# Refining a minibinder against a bacterial nucleotidyltransferase

The target is a nucleotidyltransferase from the candidate phyla of Bacteria.

Target sequence: MVKDKLRIKDILNSIHNIGVFLEGKYYEDLEGSMLLKSAVMAQLMIIGEAAKNVSEKTKEKYEDIEWKKASSMRDILIHEYFGVEWEIVWDTIKEDLPILEAKLQEIYEETSNDKD

Starting binder: MKENFTDEQVRRIKFSLEMLKEIFIDIIRDEKNSDDTRRRALMLLIELLPLMEEFKEYLKERAARQ

The predicted pose of the binder on its target:
């Protein structure tokens, strides 16, 4: 539906923003910077909220996407902020987000081309 | 603020901090959230606001050099 397409676009934009923040940076830059941590947190929370709000119909259609893993990020970040393992966040960004991005980009292009 | 950022990084970081502020405010104002969740969002907002002011001053200094 139109709302799901907008939510997928939000996820894609947020993944892109994280990529831009961290271009030319290493884990030590993230770990030592409250500014980068806050910017990354914002984008991960946007991803989690958007993934949570994607309809169950869309989630069933695209079962190869880890919707629950993506949607849990917002709740984890709010509730576990003082215990966040930033090394794990870094690994998620480097390993999981590119996979999610590729799958969602394909879906986004399909829904954009489905016109009357 | 000591970090080197490109113009594009600065723009997206600025946008992200503004969005994070709004996210925390929305959580605080939404009575459907538990008291614990709302308090945690408030604590995070209290830390975020001084950081945003520090970043604003960095942006002013950066613009003056250009």
């Amino acid at each position: 539906m139109v709302k799901d397409k907008l939510r997928i676009k939000d996820i894609l934009n947020s993944i892109h923003n994280i990529g831009v923040f961290l271009e030319g940076k290493y884990y030590e830059d993230l770990e030592g910077s409250m500014l980068l941590k806050s910017a990354v947190m914002a984008q991960l929370m946007i991803i989690g909220e958007a993934a949570k709000n994607v309809s169950e119909k869309t989630k069933e259609k695209y079962e190869d996407i880890e919707w629950k893993k993506a949607s849990s990020m917002r709740d984890i970040l709010i509730h576990e902020y003082f215990g966040v393992e930033w090394e794990i966040v870094w690994d998620t960004i480097k390993e999981d987000l590119p996979i999610l991005e590729a799958k969602l980009q394909e879906i986004y292009e399909e829904t954009s081309n489905d016109k009357d | 603020m000591k970090e080197n950022f490109t113009d594009e990084q600065v723009r997206r970081i600025k946008f992200s901090l503004e969005m994070l502020k709004e996210i925390f405010i929305d959580i605080i104002r939404d009575e459907k959230n538990s008291d614990d969740t709302r308090r945690r969002a408030l604590m995070l907002l209290i830390e975020l606001l001084p950081l945003m002011e520090e970043f604003k001053e960095y942006l002013k200094e950066r613009a003056a050099r250009q």

Every structure and outcome here comes from computation, and none reflects a measured affinity.

## The binder's first helix and leading loop

The first variant combines I13R, L17E and I27Y. Binder I13 rests on target F21, L35 and A39, binder L17 on target L35 and S38, and binder I27 on target R74 and I78. Predicted binding with these substitutions worsens sharply, so the starting design remains the incumbent, the best so far. No reliable placement emerges for the variant. Charges on a largely nonpolar patch are a likely cause, though the tyrosine may contribute.

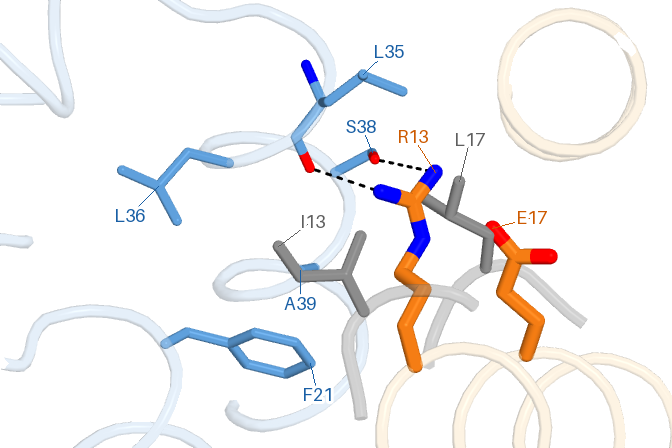
I13R and L17E near target F21, L35 and A39, with old side chains gray, new ones orange and target residues blue. These views use one predicted model apiece and draw its polar contacts as dashes; the text goes by what most predictions agree on, which may be fewer bonds.

Next the binder is altered by E3L and L51M. Its E3 hydrogen-bonds to target S33, and its L51 lies against target M34 and L35. The modelled grip stays about as it was, and the incumbent stands. The new leucine trades the hydrogen bond for contact with target K25, D29 and L36, while the methionine keeps only target L35. Gains and losses may cancel.

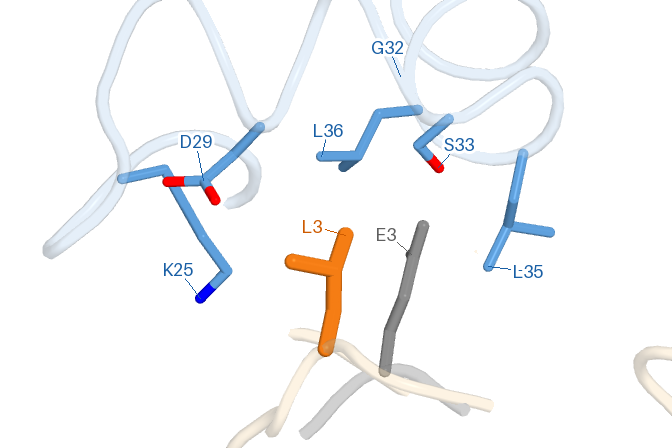
E3L beside target K25, D29, S33 and L36.

F5L, I23N and F55M come together. Binder F5 touches target K25, L35 and L36, binder I23 meets target M45, and binder F55 meets target L35. Given these substitutions, predicted binding drops steeply. The binder cannot be positioned with confidence. Losing two aromatic rings and making a nonpolar contact polar could each play a part.

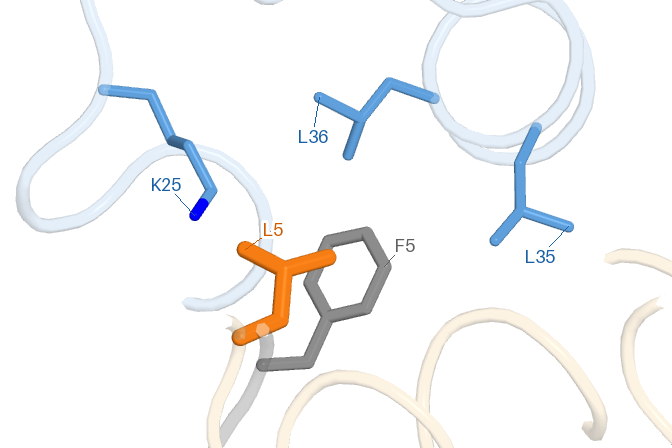
F5L, overlaid on the incumbent's pose, near target K25, L35 and L36.

## The target-facing side of the first helix

Q9S shortens a binder glutamine that leans on target V20 and hydrogen-bonds to the backbone of target V20 and E23. Binding is expected to decrease greatly relative to the incumbent. Serine only grazes target V20 and F21. Although it can form hydrogen bonds, it is probably too short to reach the backbone groups that glutamine uses.

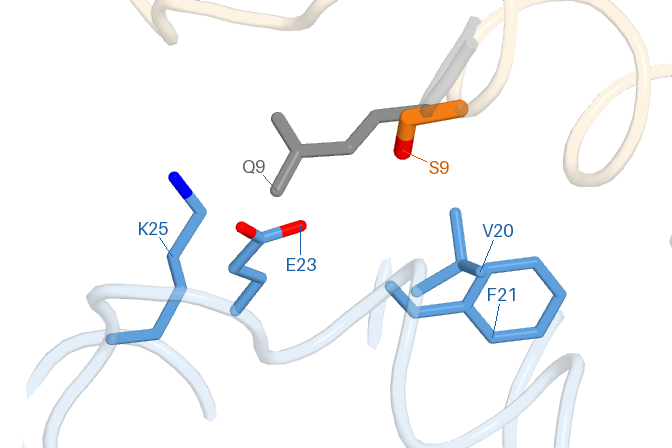
Q9S near target V20, F21 and E23.

Q9M replaces the same backbone-bonding glutamine with a side chain of similar length. It is a large predicted loss for binding. Methionine settles against target F21 without the hydrogen bonds, and binder F5 loses target K25 and L36. Length alone seems insufficient: the glutamine's amide probably fixes this end of the binder in place.

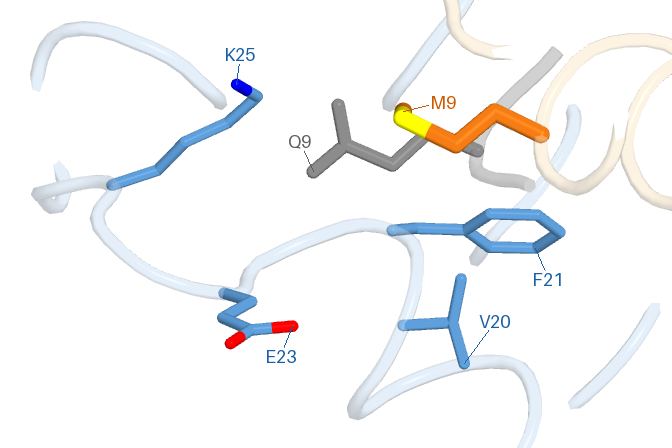
Q9M near target V20, F21, E23 and K25.

L17Y puts a tyrosine where the binder's leucine meets target L35 and S38. Versus the incumbent, this variant is probably a far weaker binder. Its position on the target becomes uncertain. A large ring with a polar tip may not fit a space that suits a compact aliphatic side chain.

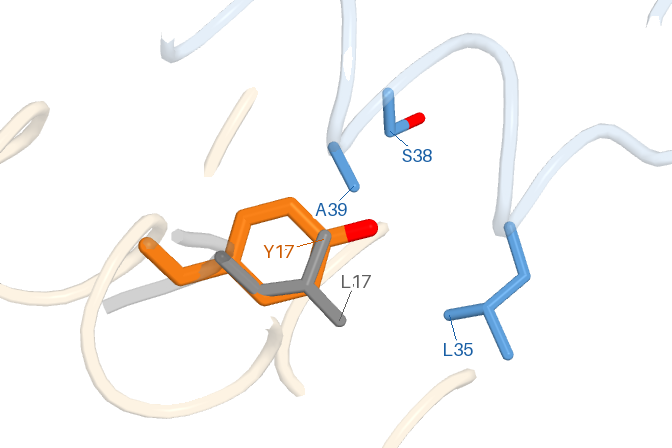
L17Y facing target L35, S38 and A39.

## Contacts along the loop and both helices

E3M is paired with F24W. Binder E3 hydrogen-bonds to target S33, and binder F24 sits against target M41 and I78. Predicted binding with the pair improves, and this variant becomes the incumbent. The methionine lies along target K25, D29 and L36, the tryptophan covers target M41 and M45, and binder S16 gains a hydrogen bond to the backbone of target A39. Leucine at position 3 reached the same residues without a net gain, which hints that the larger ring helps, but neither substitution is tested alone.

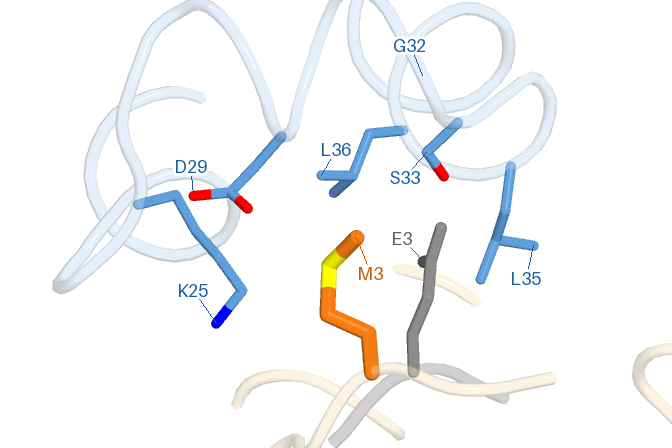
E3M beside target K25, D29, S33 and L36.

The binder is then altered by L48I, at a second-helix leucine that only brushes target S38. Its computed grip is loosened, and the substitution is dropped. Isoleucine makes no lasting contact with the target. So small a change in contacts explains little, but branching next to the backbone may suit the helix or the binder's core less well.

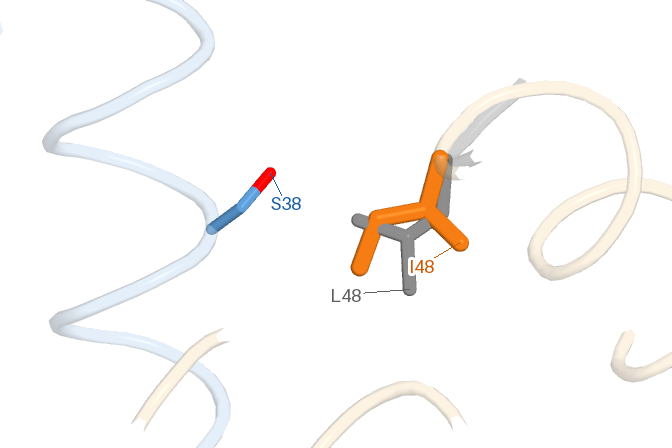
L48I near target S38.

F5W, Q9W and M43I follow. Binder F5 touches target K25, L35 and L36, binder Q9 bonds to the backbone of target V20 and E23, and binder M43 meets target F82. Modelled binding falls far below the incumbent's. Tryptophan 9 contacts target V20, F21 and L36 and bonds to the F21 backbone, but the original hydrogen bonds are gone. Tryptophan 5 keeps only target L35, isoleucine 43 loses its partner, and binder M3 and N4 release target K25. The added bulk plausibly displaces the loop.

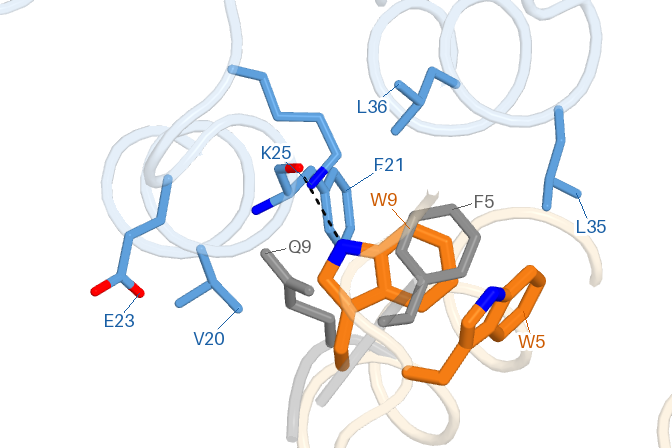
Q9W and F5W near target V20, F21, K25, L35 and L36.

Another variant carries F5L, S16K and F55A. Both binder phenylalanines touch target L35, while binder S16 nestles against target F21 and A39 and hydrogen-bonds to target Q43 and the A39 backbone. Binding is expected to decrease markedly relative to the incumbent. No trustworthy arrangement of the complex is found. Lysine is probably too long for the serine's niche, although the two lost rings could matter as much.

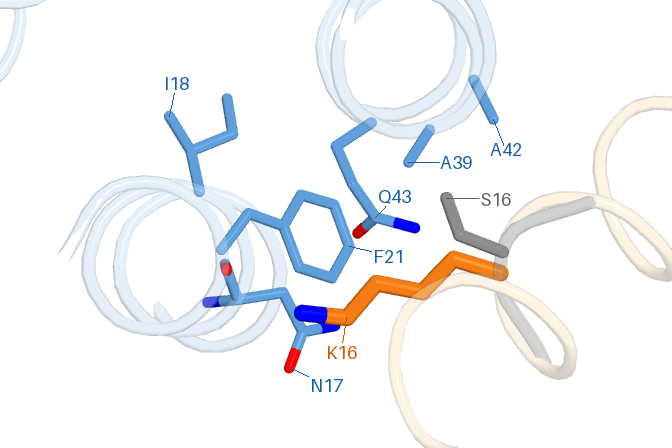
S16K, overlaid on the incumbent's pose, near target F21, A39 and Q43.

L17E returns, now with M43R and L44A. Binder L17 meets target L35 and S38, binder M43 meets target F82, and binder L44 meets target Y81 and F82. The combination is a heavy predicted loss for binding. The glutamate hardly reaches the leucine's partners, the arginine retains target F82, and the alanine keeps only target Y81. A carboxylate beside target L35 again looks unfavorable, though it is not isolated here.

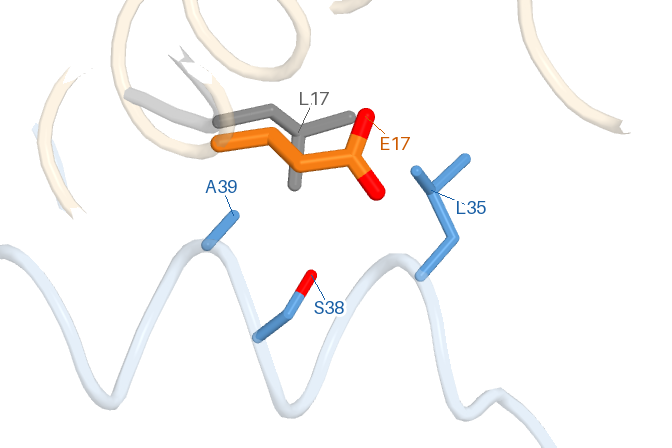
L17E facing target L35, S38 and A39.

## The middle of the first helix and the chain ends

M19Q changes a binder methionine that rests on target I46. Versus the incumbent, this variant is probably the stronger binder, and it takes over. Glutamine keeps the contact with target I46 and adds a hydrogen bond to target Q43. Its methylene groups apparently preserve the packing while its amide finds a polar partner.

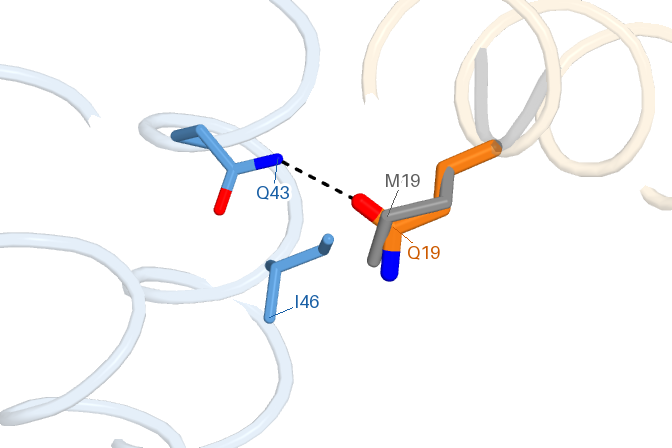
M19Q beside target Q43 and I46.

M1W, E8D and F55M are tried together. Binder M1 and F55 both touch target L35, and binder E8 lies against target V20. Predicted binding with this set worsens, leaving the incumbent in place. Methionine 55 still reaches target L35, but the tryptophan finds no stable partner and the shorter aspartate only skims target V20. Binder F5 and L51 also lose target L35, so thinner coverage of that leucine is a likely cost.

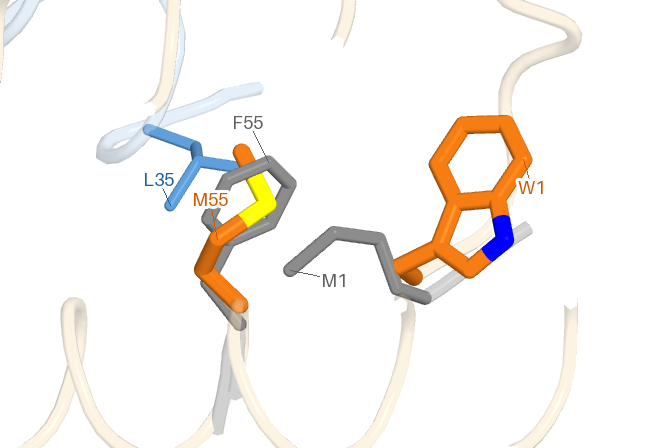
F55M and M1W around target L35.

The binder is next altered by M3I, Q9E and L20A. Its M3 lies along target K25, D29 and L36, its Q9 bonds to the backbone of target V20 and E23, and its L20 meets target S38 and A42. The modelled grip is greatly loosened. The isoleucine and alanine make only faint contacts, and binder N4 loses its backbone bond to target K25. Glutamate still touches target V20 but forms neither hydrogen bond. Unlike glutamine, a carboxylate cannot donate to backbone carbonyls, which may account for much of the loss.

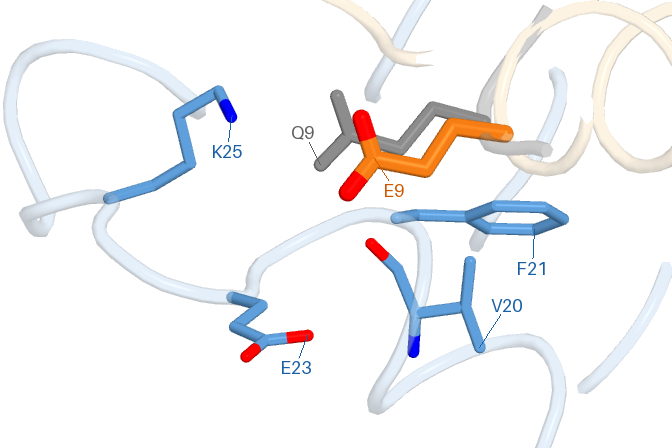
Q9E near target V20, F21 and E23.

M1F, L20G and E22V make up the next variant. Binder M1 touches target L35, binder L20 meets target S38 and A42, and binder E22 has no regular partner on the target. Given these substitutions, predicted binding rises, and all three pass into the new incumbent. The phenylalanine keeps target L35, the glycine scarcely meets target A42, and the valine stays clear of the target. Binder L17 shifts from target L35 to A39, binder I23 gains target I46, and binder S16 presses against target Q43. Removing the leucine may let the helix settle closer, but L20A brought similar shifts in a much weaker variant, so the credit remains uncertain.

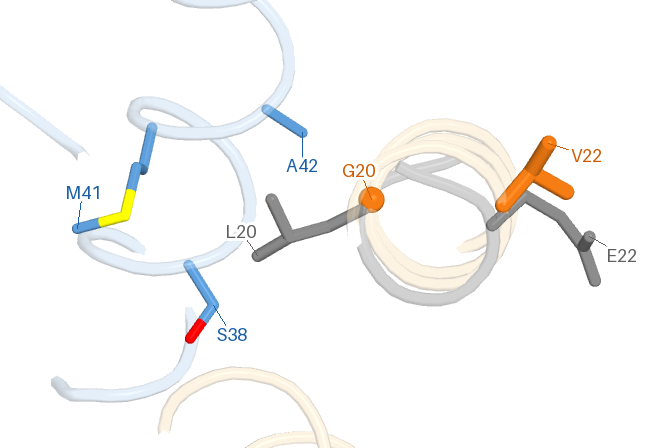
L20G and E22V near target S38, M41 and A42.

## The second helix and its neighbors

I13V accompanies L44F and L48A. Binder I13 rests on target F21, L35 and A39, binder L44 meets target M41 and Y81, and binder L48 brushes target S38. Binding is expected to decrease substantially relative to the incumbent. The valine no longer reaches target A39, the phenylalanine adds target I78, and the alanine remains marginal. Binder L17 regains target L35 as binder L51 loses it. The smaller side chains may leave gaps, or the ring may push the second helix aside.

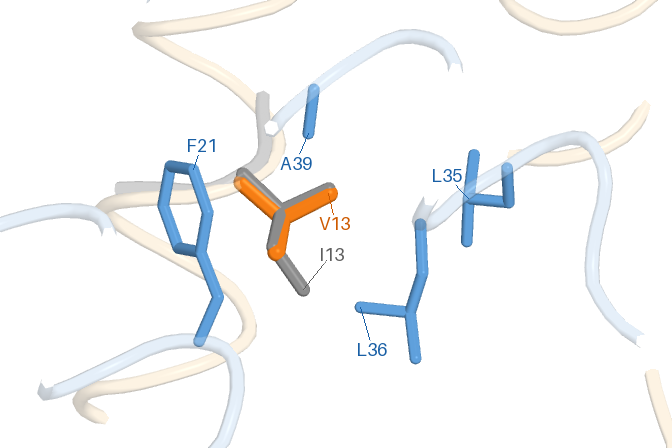
I13V facing target F21, L35 and A39.

R40S shortens a binder arginine that lies against target I78 and H79 and hydrogen-bonds to the H79 backbone. It is predicted to be roughly binding-neutral, and the incumbent keeps its arginine. Serine retains only target I78. The lost bond evidently adds little, perhaps because water competes for it at the edge of the interface.

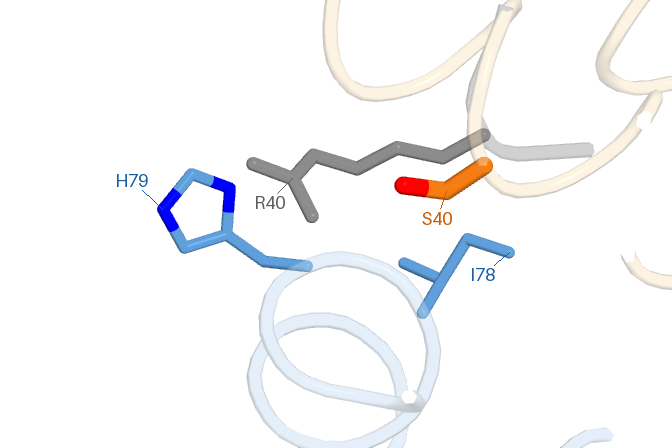
R40S beside target I78 and H79.

L51K places a charge where the binder's leucine meets target M34 and L35. Versus the incumbent, this variant is probably the weaker binder, and it is set aside. Lysine keeps target M34 but loses L35. Binder L17 picks up that leucine and binder T37 bonds to target H79, without making up the difference. Methionine here kept target L35 in a variant that held level, suggesting that this position needs a nonpolar side chain that reaches it.

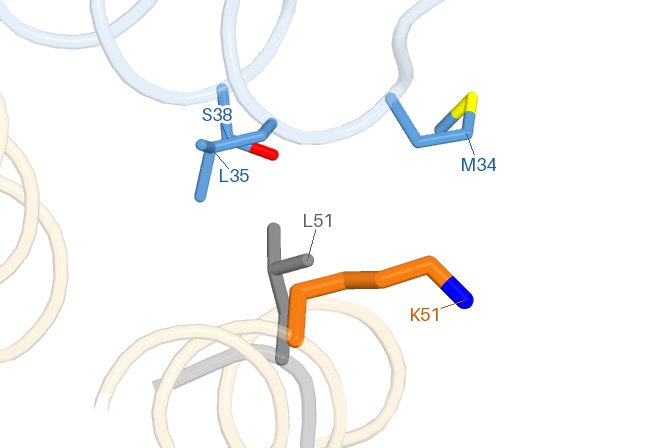
L51K near target M34, L35 and S38.

## The interface as a whole

The best design carries M1F, E3M, M19Q, L20G, E22V and F24W. It is predicted to bind far better than the starting design, and its interface is modelled with confidence.

Final binder: FKMNFTDEQVRRIKFSLEQGKVIWIDIIRDEKNSDDTRRRALMLLIELLPLMEEFKEYLKERAARQ

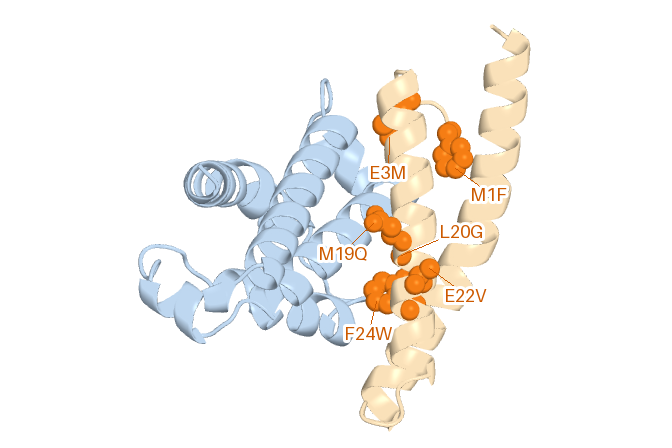
The final complex, with the target pale blue, the binder pale orange and side chains that differ from the start as orange spheres.

The predictions favor nonpolar coverage of target L35 and nearby F21 and A39. Binder F1, F5, I13, L51 and F55 surround target L35, while binder L17 fits against target S38 and A39. Further along, binder I23 and W24 cover the stretch formed by target M41, A42, M45 and I46. Binder position 20 can do without a side chain, at least alongside F1 and V22.

The favored polar residues have the reach and chemistry to match particular partners. Glutamine at binder position 9 bonds to the backbone of target V20 and E23, and every variant replacing it fares far worse. A small serine at binder position 16 and a glutamine at 19 both bond to target Q43. The bond from binder R40 to target H79 appears dispensable.

The predictions argue against charges at binder positions 13, 17 and 51 and against tyrosine at 17. Lysine at 16 and replacements for binder F5 are also suspect, though seen only in combinations. Even L48I is disfavored, so a binder residue that hardly meets this target may still be worth keeping.